# Mutational analysis of a minibinder against a Providencia fimbrial-like protein

The target is a fimbrial-like protein from Providencia.

Target sequence: MLNIRNHKLSTLVACLLMASTMQSFAGNKLEILADIQSIGECDIEVTPSNIEMTRRPVVGDFRLNDAVDITPIKLSYQCRDYETTVMPEVMVTGDVSNDPNLFLTENPAGAKGVGFMLKNGEVSELVGFYSKGKTLKNNESFYLPAGSTKGSLPMTIGFVRQADNSTVTAGSAKASILLTVVMP

Starting binder sequence: SFLYLNENGKPYTAEEIKEWREAMYRPLDKLLEYIEKNAGKMSPRRYERMLRAQERAARKVEKRFKEMKEQL

Backbone model:
């Protein structure tokens, strides 16, 4: 099951705690030269946010370099209050399989030798899926377009064999992937 | 309506909601671990921004968990 966050909260200021003793500074003037920074917020959504592969593949279906199933997904973003030269960063995090290019939640009773591959972009062919396009690995980042307040990007999930040619063992395969927006 | 549906197009069960929350906390914890492990390789500003992003992500997970429970 892939679950993607619905919401990114902005960096916001202004927790003013007016708790207590106020000291009057009548007649005083304070000037502060402040470094003005672009403070931005981006909200991202992934559609679909949870995926069950509808095929029930068998061990023999898993060939090196090929996917047994793929699912297109769309990353939608809406950003505000940032400079047009800023490129928001999206960081990818999840449970890594024995193959560092794949996500797979550890399960001693689960499937072995397989995993889920995330592509930045559309990759529509099963044959050669592992090597095509731009693979996003755990702790990697990509960037949203500068100057865009909203838009969408295509992404792809593929169910693939681990590249080390490990023995494929039948069982449940699950992964969770978190996409986190980091404003510069 | 903000009806959250599982991958089969049906409302989440109570067990699925718990499993969903546990599944999302694993990458949240890994992100925090990554930030702390790499703190010496990043600027103080980047470190702060990454921590805030991780905290916002955690609050979003908790908000959705609460919303899912309200649908039961």

All structures and outcomes described here are computed predictions, and none has been confirmed by experiment.

## Contacts along the two helices

In the first trial, the binder double mutation R46H/R56H is likely a setback. Binder Arg46 forms a salt bridge with target Glu89, which the shorter histidine scarcely reaches. His56 settles against target Gln37, but binder Met50 leaves target Met91 as the pose shifts.

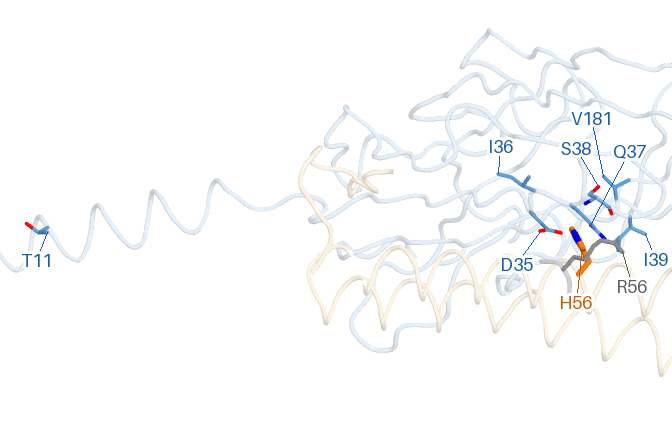
R56H near target Gln37 and Val181, with the old side chain gray, the new one orange and target residues blue. Only one of the repeated predictions is pictured each time, with dashes for its possible hydrogen bonds; only those that persist from model to model count as bonds in the text.

If A23R is made, the binder is predicted to bind far worse. The backbone of Ala23 hydrogen-bonds to target Ser176. Arginine loses that bond and sits near target Lys174, suggesting that charge repulsion, perhaps with added bulk, displaces the first helix.

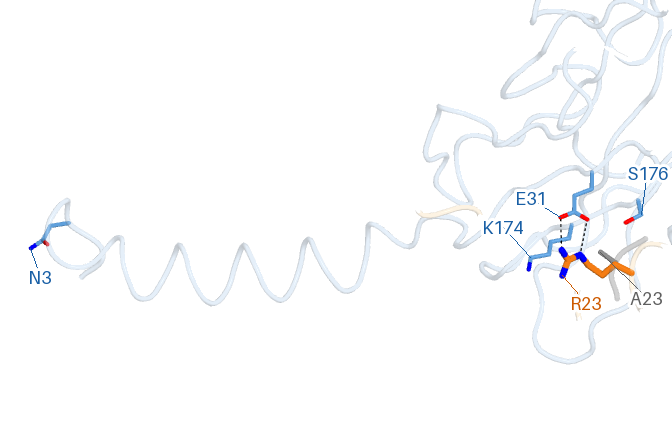
A23R beside target Lys174 and Ser176.

If the binder undergoes R26K/K60D, the complex is expected to form about as readily. Lys26 lacks the arginine's salt bridge to target Asp95, while Asp60 loses a backbone hydrogen bond with target Ile44 and approaches the like-charged target Asp35. The contacts do not explain this tolerance.

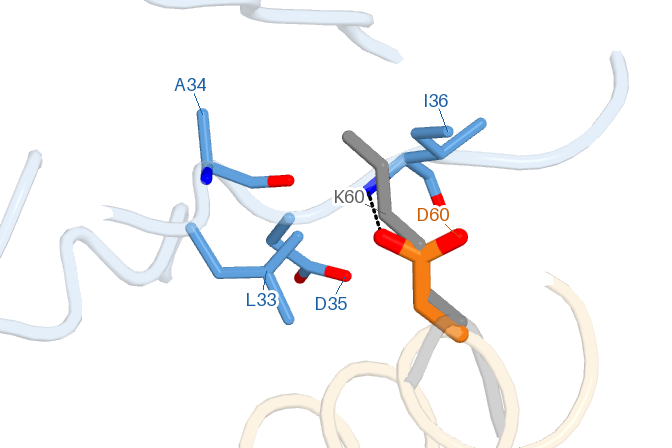
K60D near target Leu33 and Asp35, with the old binder laid onto the new pose.

Relative to the best design so far, still the starting sequence, L28D/R59Y seems in the model to strongly disfavor complex formation. Binder Leu28 rests on target Leu178, whereas Arg59 has no lasting partner. A charge against this hydrophobic surface is a plausible cause, but the variant cannot be placed reliably and neither mutation is isolated.

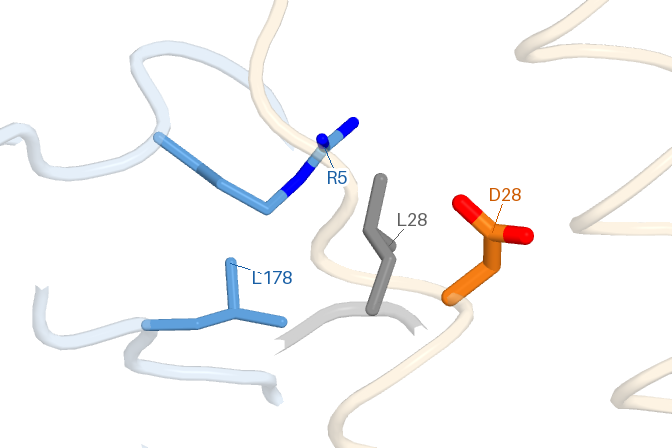
L28D near target Arg5 and Leu178, with the variant laid onto the earlier pose.

Versus the starting design, Y34L/R56Q is predicted to bind worse. Binder Tyr34 spans target Met91 and Asn139, and the smaller leucine retains only the latter. Gln56 merely grazes target Gln37, apparently offering little in return.

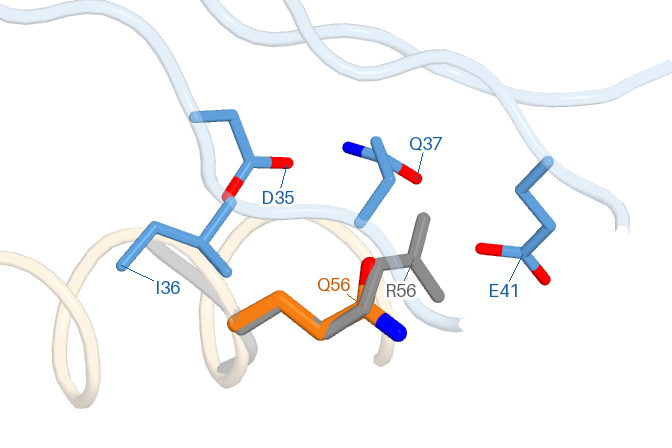
R56Q near target Gln37 and Glu41, with the old binder laid onto the new pose.

According to the structural model, L5Y/A57I greatly decreases binding. Tyr5 loses the leucine's faint contact with target Asn50. Ile57 reaches target Asp35, Leu178 and Thr180, far more than alanine does, but hydrogen bonds to target Asn50 and Thr105 disappear elsewhere. The added bulk may push the binder out of register.

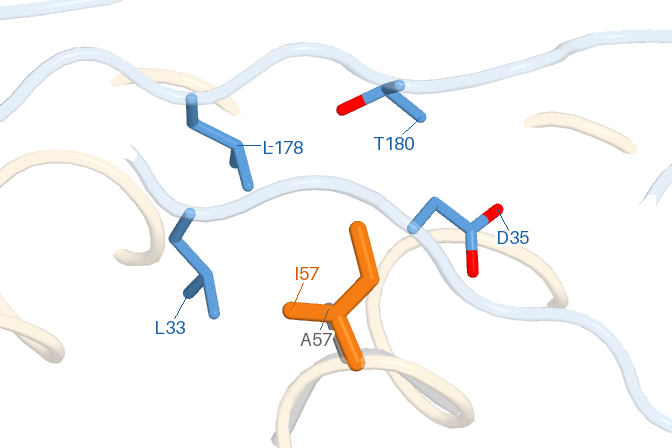
A57I near target Asp35, Leu178 and Thr180, with the old binder laid onto the new pose.

K30R/K60F is likely a step backward. Arg30 preserves the salt bridge to target Asp95 but not the lysine's packing, and Phe60 exchanges the hydrogen bond with target Ile44 for contact with target Leu33. Binder Tyr12 also loses its bond to target Asn50.

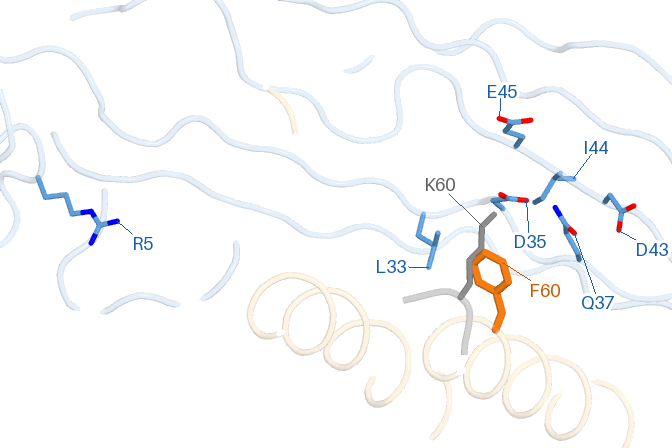
K60F among target Leu33, Asp43, Ile44 and Glu45.

With E7D/R46K, the binder is expected to bind worse. Lys46 maintains the bridge to target Glu89, while the shortened Asp7 nearly loses touch with target Glu52. Both charges are conserved, yet hydrogen bonds to target Ser176 and Pro184 vanish, suggesting that side-chain geometry also matters.

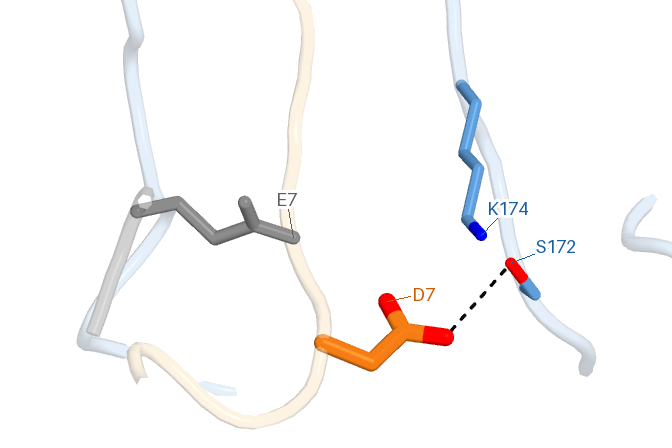
E7D with target Ser172 and Lys174, the old binder laid onto the new pose.

## The target strand around Ser176 and Leu178

If the binder undergoes P27N/K63R, the complex is predicted to form more readily, and both mutations are carried forward. Asn27 keeps the proline's packing against target Thr93 and Leu178 and hydrogen-bonds to target Ser176, although binder Ala23 loses its own bond there. Position 63 has no steady contact before or after, which points to Asn27 without isolating it.

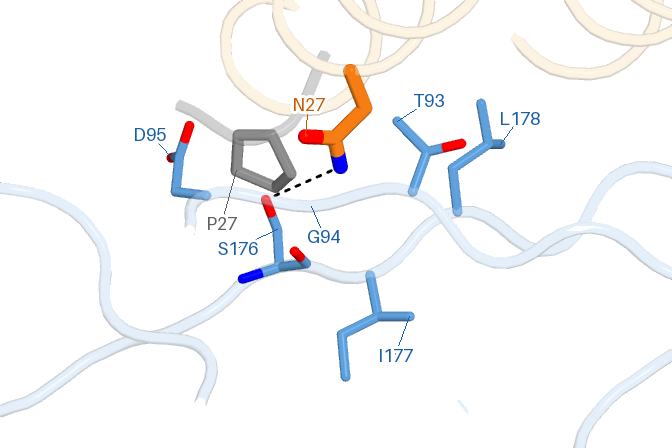
P27N beside target Thr93, Ser176 and Leu178.

Relative to this new design, L28W appears in the model to disfavor complex formation. Tryptophan leaves target Leu178 for target Lys8 and Leu9, and binder Asn27 loses its bond to target Ser176. The ring is probably too large for the leucine's place.

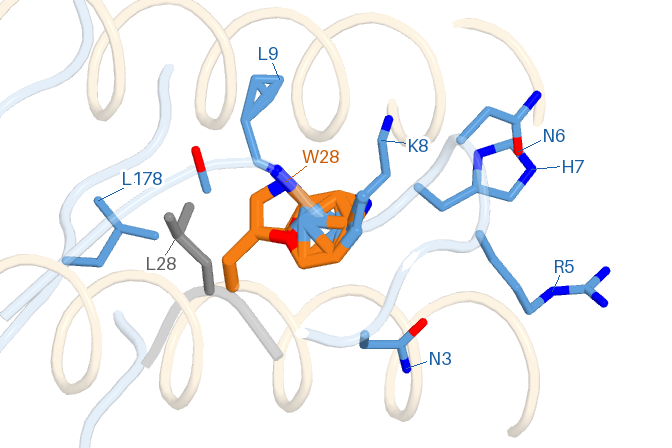
L28W with target Lys8, Leu9 and Leu178.

Versus the best design so far, M24F is computed to bind better and is retained. Methionine only brushes target Ser176, Ile177 and Leu178, whereas phenylalanine lies against all three. Its flat, rigid ring presumably covers the strand better than a flexible chain.

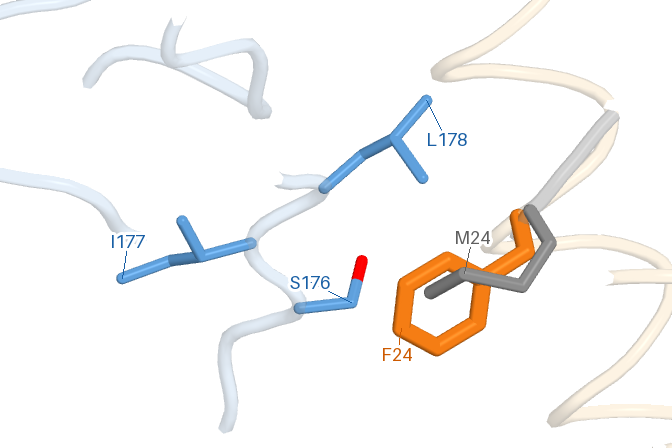
M24F against target Ser176, Ile177 and Leu178.

## The binder's loop and the flanking helices

According to the model, N8E/V61L sharply decreases binding. Glu8 makes a backbone hydrogen bond with target Glu52, which asparagine only skims, and position 61 remains without a steady partner. The cost may be indirect, since binder Leu31 and Met50 leave target Met91 and binder Lys60 loses a bridge to target Glu45.

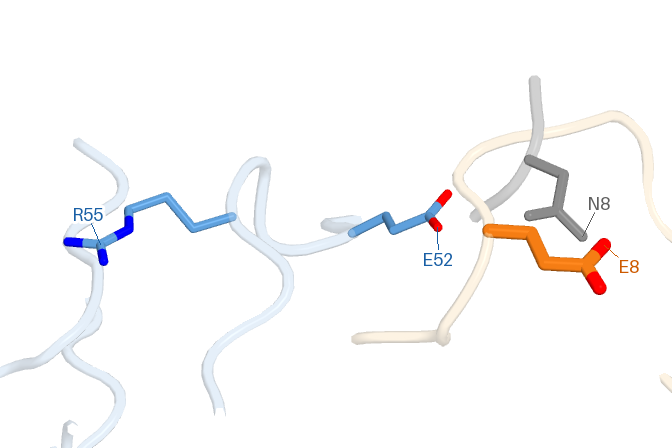
N8E near target Glu52 and Arg55.

R56I/K60L is likely a wash and is not kept. Position 56 stays marginal. Leu60 meets target Ile36 but forfeits the salt bridges that lysine by now makes with target Asp43 and Glu45. A new bridge from binder Glu19 to target Lys174 may help compensate.

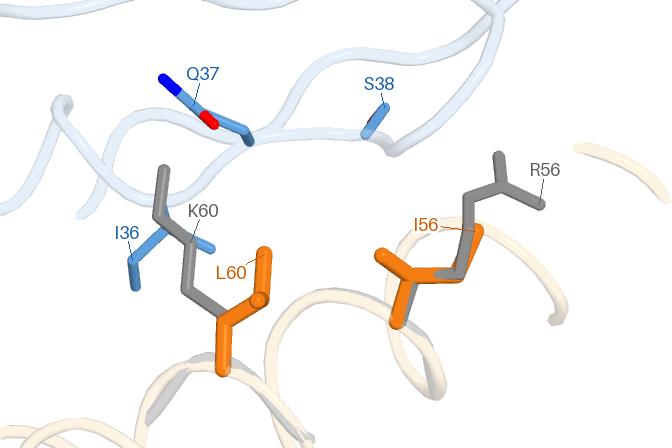
R56I/K60L near target Ile36, Gln37 and Ser38, with the old binder laid onto the new pose.

If N27P/D29A is made, the binder is predicted to bind worse. Proline contacts target Thr93, Gly94 and Leu178 but cannot reproduce the asparagine's hydrogen bonds to the side chain and backbone of target Ser176. Position 29 has no steady partner either way, so those bonds are the likelier explanation.

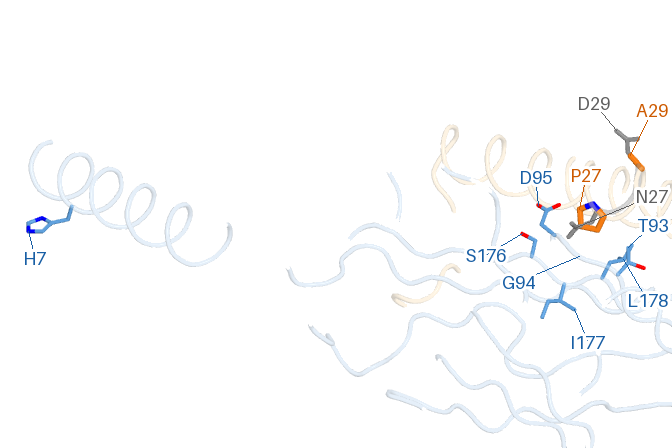
N27P/D29A with target Thr93, Gly94, Ser176 and Leu178.

With E7A/K60S, the complex is expected to form more readily, and both mutations are kept. Binder Glu7 lies against target Glu52, whereas alanine fits along target Asn50, Ile51 and Glu52, plausibly relieving repulsion. Binder Asn8 gains a hydrogen bond to target Glu52, and binder Glu19 pairs with target Lys174. Ser60 gives up the lysine's salt bridges and hydrogen bond, and each mutation's share is unresolved.

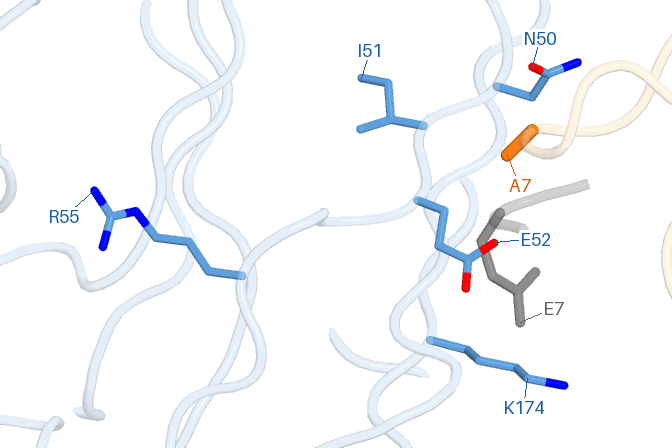
E7A beside target Asn50, Ile51 and Glu52.

## The helical face over the target's strands

Relative to the best design so far, N27M/A53E seems in the model to hinder complex formation. Met27 spreads over target Gly94, Asp95, Ser176 and Leu178 without the asparagine's hydrogen bonds. Glu53 keeps the alanine's contact with target Val182 but brings negative charge near target Asp35 and Glu41. Either change could be responsible.

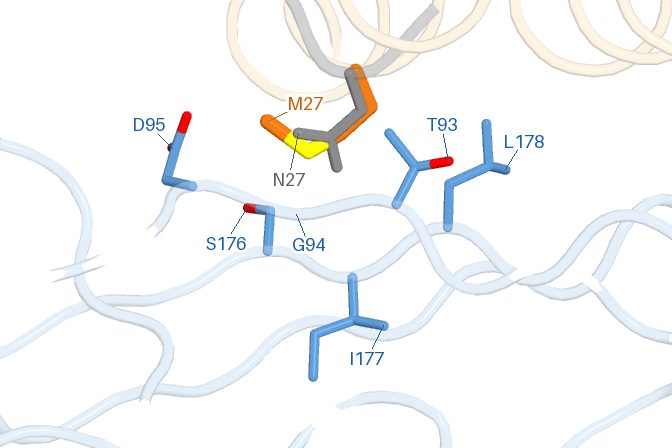
N27M among target Gly94, Asp95, Ser176 and Leu178.

Versus the same design, N27P/R56H is predicted to bind worse. Proline again removes the asparagine's bonds to target Ser176, and binder Phe24 slips off target Leu178. Closer contact between His56 and target Gln37, with new polar contacts elsewhere, apparently fails to compensate.

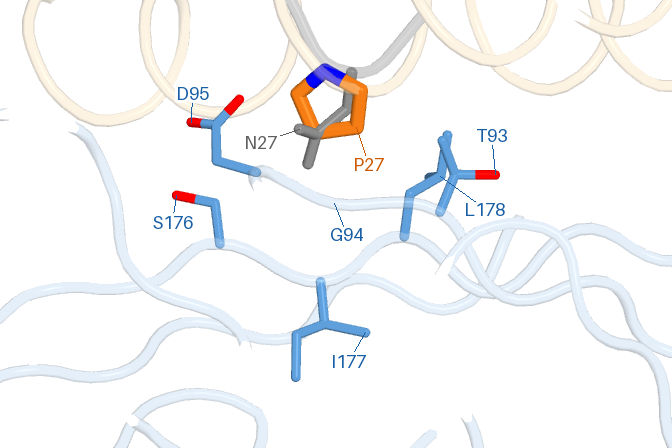
N27P near target Thr93, Gly94, Ser176 and Leu178.

## The interface as a whole

The best design overall carries E7A/M24F/P27N/K60S/K63R. It is predicted to bind far better than the starting design, and its interface is modelled with confidence.

Final sequence: SFLYLNANGKPYTAEEIKEWREAFYRNLDKLLEYIEKNAGKMSPRRYERMLRAQERAARSVERRFKEMKEQL

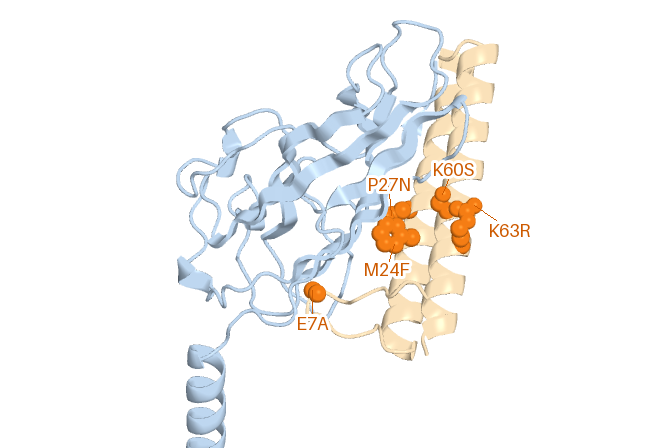
The final complex, with the target pale blue, the binder pale orange and side chains that differ from the start as orange spheres.

The predictions favor a first helix that covers target Ser176 and Leu178, with an aromatic ring at binder position 24, a hydrogen-bonding asparagine at 27 and leucine at 28. Of the retained mutations, only M24F is tested alone. In the loop, they favor a small, neutral residue at position 7 beside target Glu52.

Around this core, binder Leu31, Tyr34, Met50 and Ala53 cover target Met91, Thr180 and Val182. Complementary charges line the edges: binder Arg26 and Lys30 meet target Asp95, binder Arg46 meets target Glu89, and binder Glu19 meets target Lys174. Lysine at binder position 60 appears dispensable.

The predictions argue most directly against arginine at binder position 23 and tryptophan at 28. Paired mutations also caution against acidic residues at 8, 28 or 53, added bulk at 57, and replacing Asn27 with a side chain that offers packing alone.